Mutating a nanobody against a Methylocystis plasmid stabilization protein

Our target is a plasmid stabilization protein from Methylocystis: MTRKVAFSNATLRDLDEIFEYLAEQSQDLARARRLLDSILDHLEKIASFSTMFGRPRDELALGLRGFAYKKYVIYLRYEGKSLLVVNILHARRDAQALFGPEGGPSP

Our starting nanobody, numbered sequentially along its chain, is: QVQLQESGGGLVQAGGSLRLSCAASGSNVSLNNAGWYRQAPGKQREFVAISIGPLKFYAGSVKGRFTISRDNAKNTVYLQMNSLEPEDTAVYYCNVYQDDVEYWGQGTQVTVSA

The two are predicted to dock like this:
Amino acid sequence: MTRKVAFSNATLRDLDEIFEYLAEQSQDLARARRLLDSILDHLEKIASFSTMFGRPRDELALGLRGFAYKKYVIYLRYEGKSLLVVNILHARRDAQALFGPEGGPSP
Amino acid sequence: QVQLQESGGGLVQAGGSLRLSCAASGSNVSLNNAGWYRQAPGKQREFVAISIGPLKFYAGSVKGRFTISRDNAKNTVYLQMNSLEPEDTAVYYCNVYQDDVEYWGQGTQVTVSA
Repeated sequence: MTRKVAFSNATLRDLDEIFEYLAEQSQDLARARRLLDSILDHLEKIASFSTMFGRPRDELALGLRGFAYKKYVIYLRYEGKSLLVVNILHARRDAQALFGPEGGPSP
Repeated sequence: QVQLQESGGGLVQAGGSLRLSCAASGSNVSLNNAGWYRQAPGKQREFVAISIGPLKFYAGSVKGRFTISRDNAKNTVYLQMNSLEPEDTAVYYCNVYQDDVEYWGQGTQVTVSA
């Protein structure tokens, strides 16, 4: 079963920030376009698998899964026919701080 | 190889609108990462709009006035330009980024008169 990739509003903001950061570091947008292209390509590939991808991260939020990609960790949740991307964060960010007690283990 | 051909440029009065088209052809063409740049006489080429999958990015000077879109069935990328100003006068180039290569069209002239 091929799932449809969906993006949370938080993920859209994460991607805008990544684009703006890379654009400020260079007058050539090639690096930003390459990185975003590769992330989207990888997500479509993952969504094509029938099995769930990524390591469970229920300690951060119920049903959350995550995997590293380049310098980022991609957080996602499987929701029926959709693969919801919850956040895309730089690997050095403290994910526990972002998801905090609200994102901790569920009962 | 990807080949790109822009069309839709021309002369328009300030406040007017134009829609640019960029027809792509070649083997294994993907428009998932496409954009528009422009170059005015005596200036460096500058980014106008870029579309990457569902994401769209615009230069500050055109945000709210210009819209990038694509029609994958026609292998075409569009730039809808509204509320045109004389400062928008430039040669507009379409661009596709695929497999670490940038492909460029030959450009179409847009001239906005006061």

Every structure and binding outcome here comes from computation, and none has been measured.

We begin with p.Asn33Glu, in CDR1, which is predicted to bind more weakly than the starting design. The nanobody's Asn33 hydrogen-bonds to the target's Arg33, including its backbone. Glutamate trades those bonds for a salt bridge, but also brings a negative charge near the target's Asp37. The repulsion and lost bonds probably outweigh the gain, and the starting design remains the current lead.

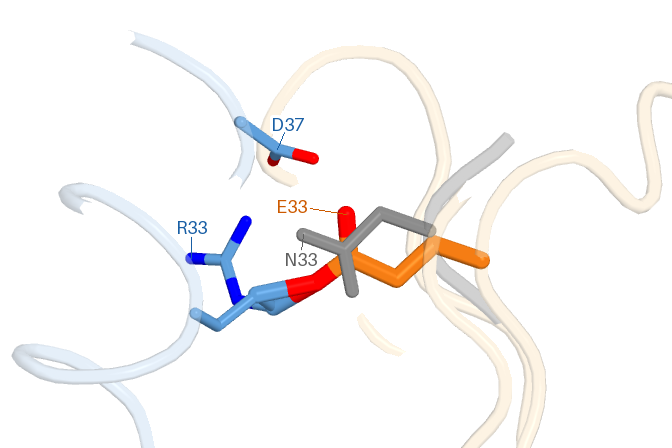
Here is p.Asn33Glu, with the old side chain in gray, the new one in orange, and target residues Arg33 and Asp37 in blue. Dashes in these pictures mark polar contacts in a single prediction; a bond that most other predictions lack is treated as absent in the text.

With p.Pro54Gln + p.Phe57Tyr + p.Tyr97Trp, predicted affinity is about the same, so the current lead stays. In CDR2, Gln54 still meets the target's Phe7, and Tyr57 preserves the ring's contacts with target Asp16, Phe19 and Leu36. In CDR3, Trp97 keeps the target's Arg33 but lets go of Arg34.

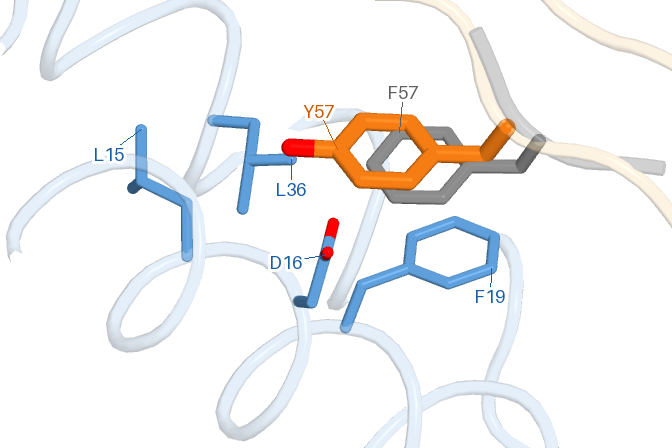
The p.Phe57Tyr mutation appears beside target Leu15, Asp16, Phe19 and Leu36.

The candidate p.Ile50Ser + p.Asn95Gly + p.Glu102Trp is predicted to bind far more weakly, and cannot be placed reliably on the target. All three original residues engage the target's Arg33, through packing, a hydrogen bond and a salt bridge respectively. Dismantling that cradle is the likely cause.

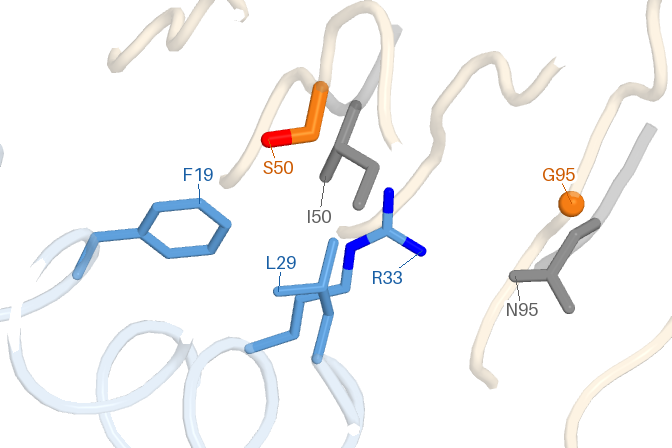
We see p.Ile50Ser + p.Asn95Gly with target Phe19, Leu29 and Arg33.

Next, p.Tyr97Arg leaves predicted affinity essentially unchanged and is not kept. The new arginine still lies against the target's Arg33, but a hydrogen bond to target Arg34 gives way to neighboring positive charges, and the nanobody's Glu102 loses its salt bridge. The contacts do not explain why this is tolerated.

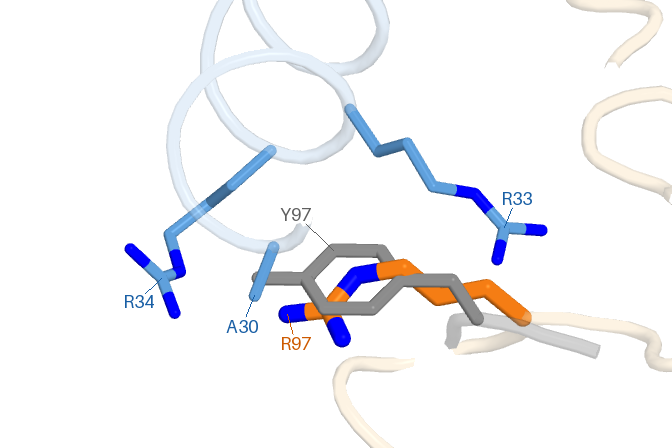
This view shows p.Tyr97Arg near target Ala30, Arg33 and Arg34.

For p.Gly35Gln + p.Ile50Ala + p.Tyr97Gln, predicted affinity is much lower, with no dependable bound structure. Alanine probably cannot replace isoleucine's packing against target Leu29 and Arg33, while Gln35 may crowd that arginine. We cannot separate these effects from the loss of the tyrosine ring.

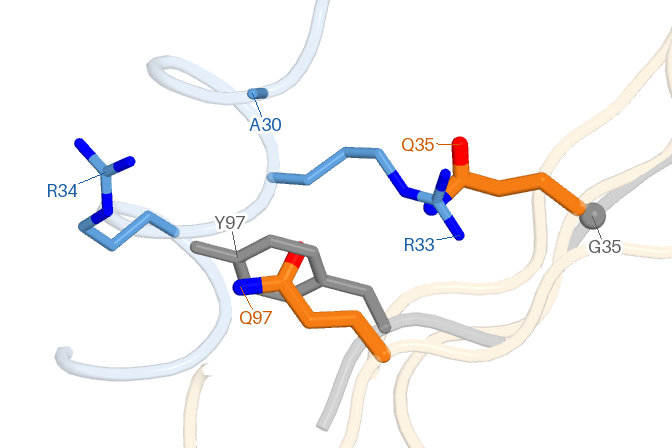
Laid onto the earlier pose, p.Tyr97Gln + p.Gly35Gln appears with target Ala30, Arg33 and Arg34.

The candidate p.Pro54Val is predicted to bind more tightly and becomes the current lead. Valine rests on the target's Phe7, just as proline does. The gains are elsewhere: the nanobody's Asn32 now hydrogen-bonds to target Asp37, and its Ile52 packs against the same residue. Releasing proline's backbone constraint may let CDR2 settle more closely.

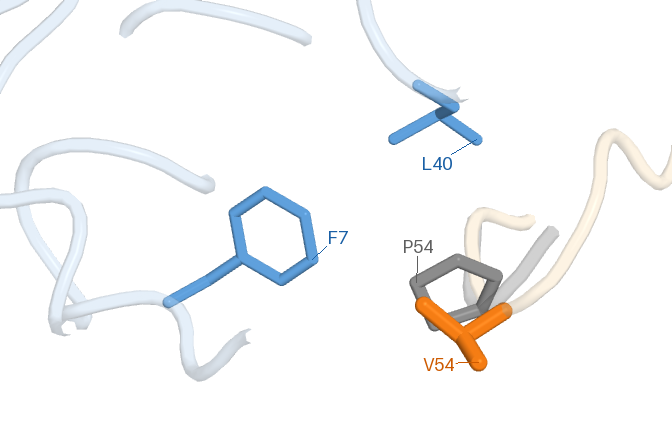
Target Phe7 and Leu40 are drawn around p.Pro54Val.

On that background, p.Asn32Tyr + p.Lys56Arg + p.Phe57Leu is predicted to bind much more weakly. Tyr32 forfeits the new hydrogen bond to target Asp37, and Leu57 no longer reaches target Leu36. Position 56 has little contact before or after, so the other two mutations seem the likelier causes.

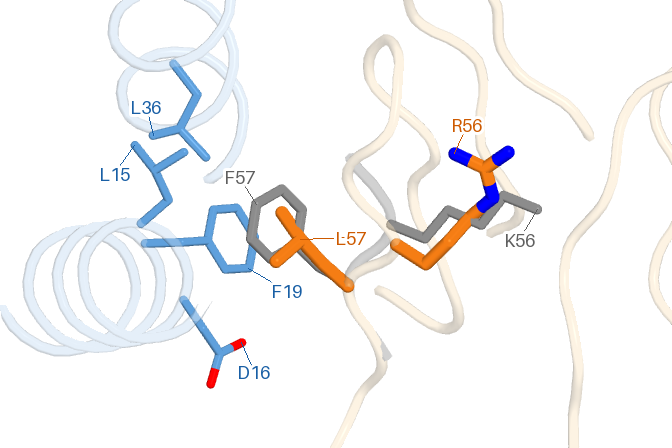
Here p.Phe57Leu + p.Lys56Arg is shown with target Leu15, Asp16, Phe19 and Leu36.

With p.Gly35Phe + p.Leu55Ile + p.Phe57Leu, predicted affinity is far lower and the binding geometry is uncertain. A bulky ring replaces a glycine that only grazes the target's Arg33, while the side chains covering target Leu15, Leu40, Phe19 and Leu36 change shape. Any of these could spoil the fit.

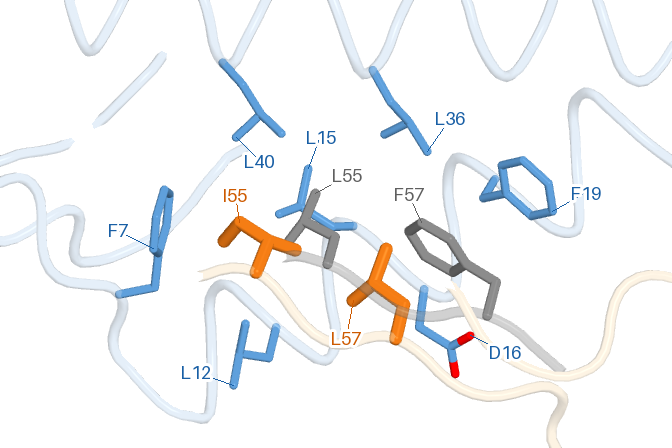
We see p.Phe57Leu + p.Leu55Ile amid target residues including Leu15, Phe19, Leu36 and Leu40.

Now consider p.Ile52Leu, which is predicted to bind more weakly. Leucine keeps the contacts with target Arg33, Leu36 and Asp37 and even adds Leu40, but the nanobody's Asn32 loses its hydrogen bond. The side chain's branching may matter more than its reach.

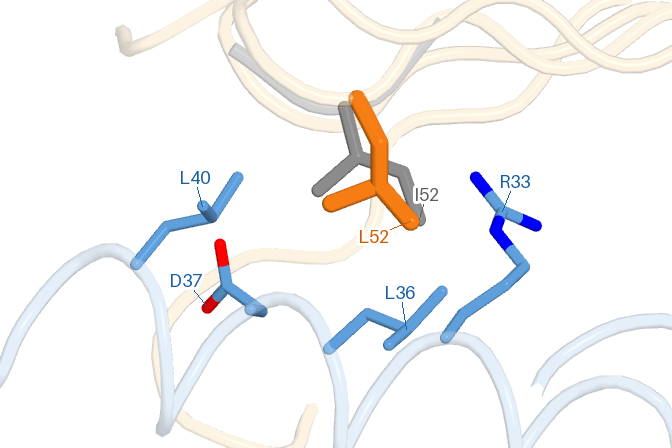
Target Arg33, Leu36, Asp37 and Leu40 accompany p.Ile52Leu.

At the same position, p.Ile52Asp gives much lower predicted affinity and no trustworthy placement. In the old arrangement, its carboxylate would lie against the target's hydrophobic Leu36 and acidic Asp37, presumably a poor place to shed water.

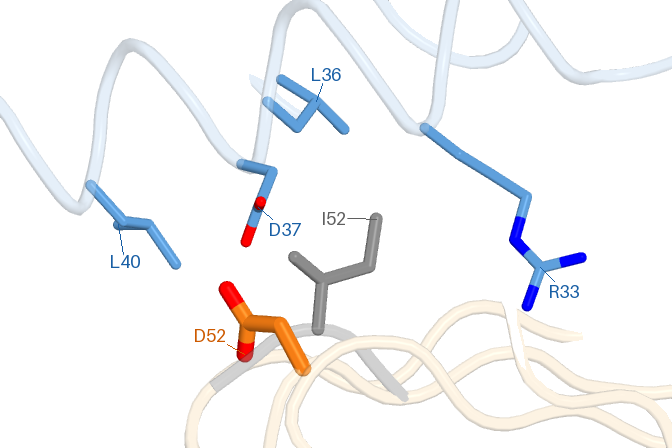
Overlaid on the earlier pose, p.Ile52Asp sits with target Arg33, Leu36, Asp37 and Leu40.

Nearby, p.Ile50Lys is predicted to bind far more weakly, and no clear complex emerges. In the current lead, Ile50 nestles against target Phe19, Leu29 and Arg33. Lysine would probably bury a positive charge in that patch, right beside an arginine.

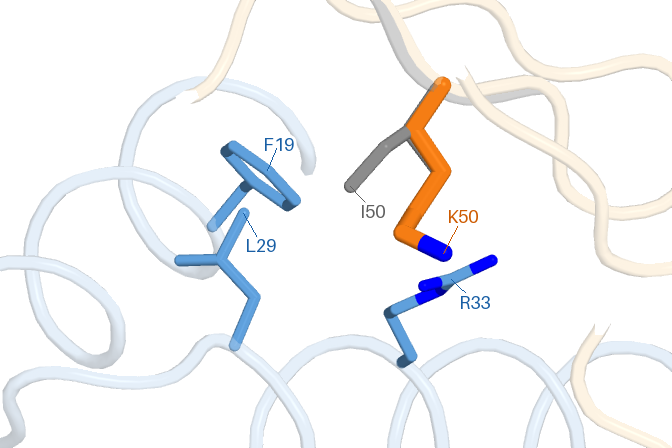
Placed on the earlier pose, p.Ile50Lys appears with target Phe19, Leu29 and Arg33.

For p.Asn33Glu + p.Gly35Gln + p.Leu55Tyr, predicted affinity is far lower, without a reliable structure to inspect. We already know that the glutamate is unfavorable alone in the starting design. Added bulk at position 35, and at 55 against target Leu15 and Leu40, may compound that.

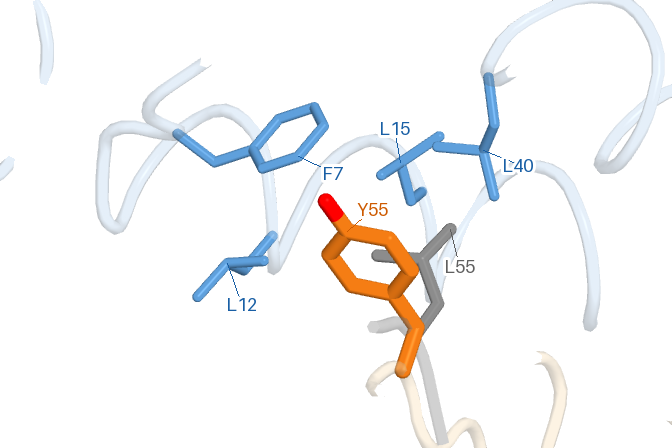
This close-up shows p.Leu55Tyr with target Phe7, Leu12, Leu15 and Leu40.

The combination p.Asn33Ser + p.Gly53Val + p.Phe57Gln is predicted to bind much more weakly, its position on the target unresolved. Serine may be too short to reproduce asparagine's bonds to target Arg33, valine may strain CDR2, and glutamine offers target Phe19 and Leu36 no ring. Their separate costs are unknown.

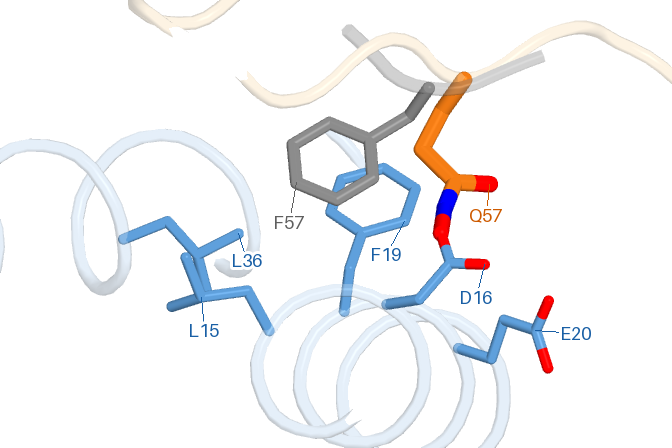
Here is p.Phe57Gln beside target Leu15, Asp16, Phe19, Glu20 and Leu36.

With p.Leu55Gly + p.Phe57Tyr + p.Tyr97Arg, predicted affinity is much lower and there is no convincing bound arrangement. Since Tyr57 and Arg97 are each tolerated in earlier candidates, suspicion falls on removing the leucine that covers target Leu15 and Leu40, though no candidate tests that alone.

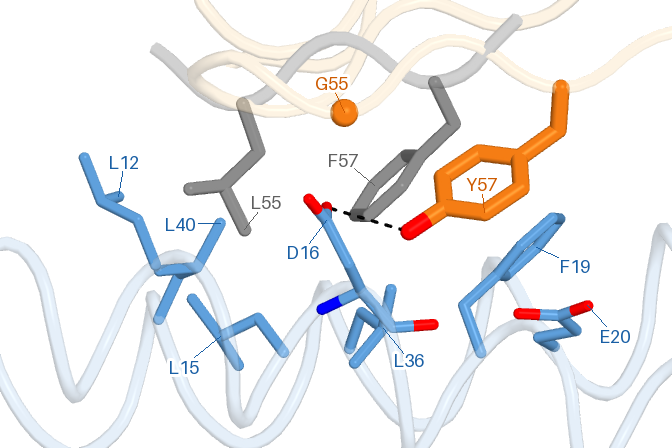
We see p.Phe57Tyr + p.Leu55Gly with target residues including Leu15, Phe19, Leu36 and Leu40.

By itself, p.Phe57Lys is predicted to bind more weakly. Lysine forms salt bridges with target Asp16 and Glu20 and still touches Phe19, but loses Leu36. The nanobody's Asn32 and Ile52 also disengage from target Asp37. Apparently the charge pairs cannot repay the loss of the ring.

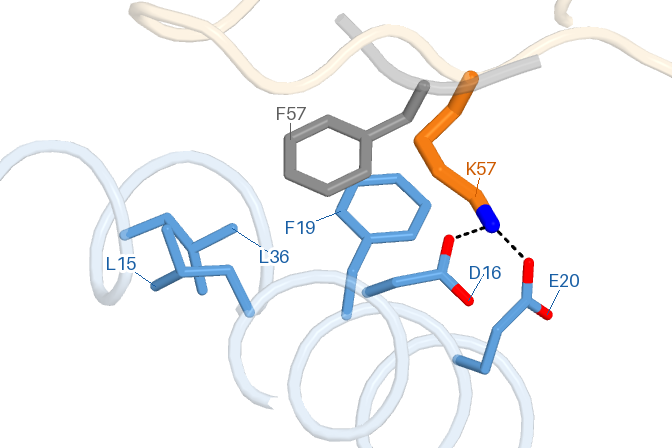
Target Leu15, Asp16, Phe19, Glu20 and Leu36 are drawn with p.Phe57Lys.

The candidate p.Gly53Arg + p.Phe57Tyr + p.Tyr97Leu is predicted to bind more tightly, and all three mutations join Val54 in the current lead. Where Gly53 merely brushes target Leu40, arginine packs against it and forms salt bridges with target Asp37 and Asp41. Tyr57 retains the ring's contacts, and Leu97 still covers target Ala30, Arg33 and Arg34, without tyrosine's hydrogen bond. The nanobody's Asn32 and Val54 lose their contacts with target Asp37 and Phe7, respectively. The new salt bridges plausibly help, but no candidate isolates them.

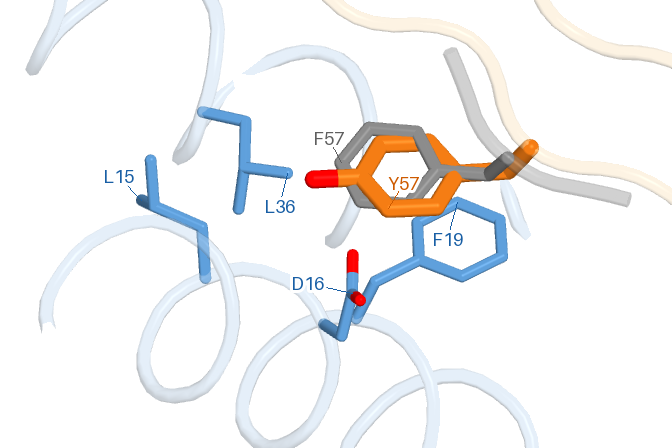
This view shows p.Phe57Tyr among target Leu15, Asp16, Phe19 and Leu36.

From there, p.Tyr57Thr lowers predicted affinity. Threonine keeps the target's Phe19 but falls short of Asp16 and Leu36, and the nanobody's Leu55 slips off target Leu36 and Leu40. A small side chain seems unable to span this surface.

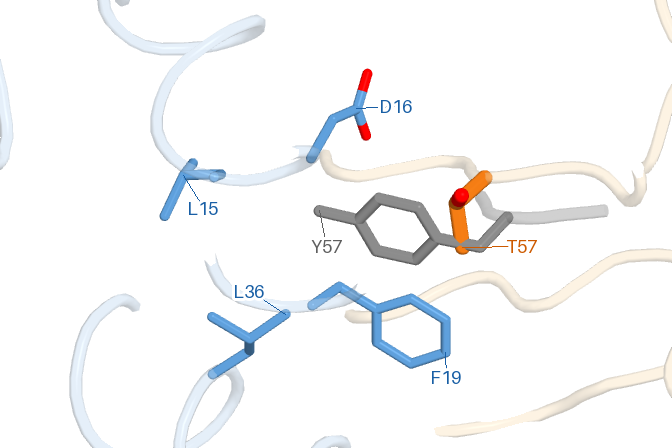
Here p.Tyr57Thr appears with target Leu15, Asp16, Phe19 and Leu36.

For p.Asn33Glu + p.Tyr57Val + p.Leu97Tyr, predicted affinity is far lower. Glu33 gives up the hydrogen bonds to the target's Arg33 and again approaches its acidic Asp37, while Val57 misses target Leu36. Tyr97 restores a hydrogen bond to target Arg34, which evidently does not compensate.

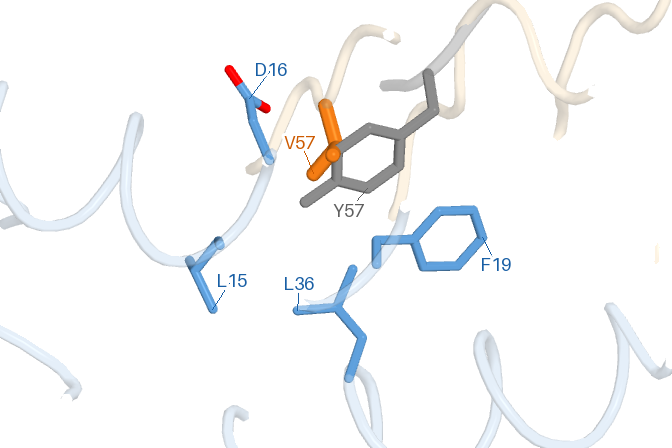
Target Leu15, Asp16, Phe19 and Leu36 are shown around p.Tyr57Val.

The best design overall therefore carries p.Gly53Arg + p.Pro54Val + p.Phe57Tyr + p.Tyr97Leu. It is predicted to bind far more tightly than the starting nanobody, with a confidently modelled interface.

Its sequence is: QVQLQESGGGLVQAGGSLRLSCAASGSNVSLNNAGWYRQAPGKQREFVAISIRVLKYYAGSVKGRFTISRDNAKNTVYLQMNSLEPEDTAVYYCNVLQDDVEYWGQGTQVTVSA

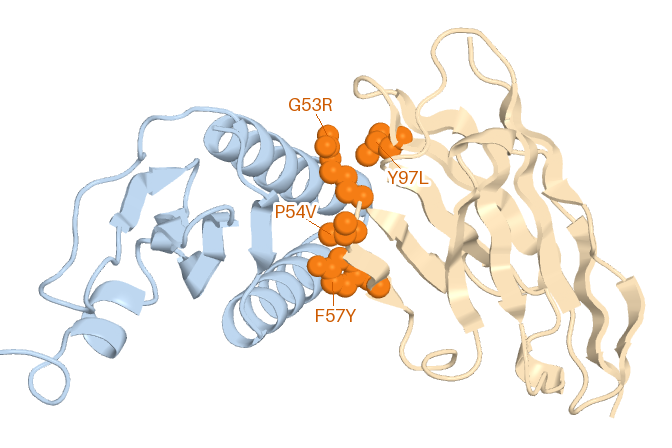
The whole final complex shows the target in pale blue, the nanobody in pale orange, and side chains that differ from the start as orange spheres.

So what does this target want? The predictions favor a cradle around its Arg33, built from the nanobody's hydrogen-bonding Asn33, Tyr37 and Asn95, its acidic Glu102, and isoleucines at 50 and 52. They favor covering the target's hydrophobic helical surface, with the binder's Phe47 on Leu29, its Leu55 on Leu15, Leu36 and Leu40, and an aromatic ring at 57 spanning Phe19 and Leu36. Complementary charges complete the interface: the binder's Arg53 meets target Asp37 and Asp41, and its Asp100 meets target Arg34. Valine is preferred to proline at binder position 54, while 97 accepts several large side chains.

On the binder, the predictions argue against lysine at 50, aspartate or even leucine at 52, glutamate at 33, and giving up the ring at 57. Enlarging Gly35 or replacing Leu55 also looks risky, though we see those changes only in combinations. A new salt bridge seems most useful where it adds to the core packing and hydrogen bonds without displacing them.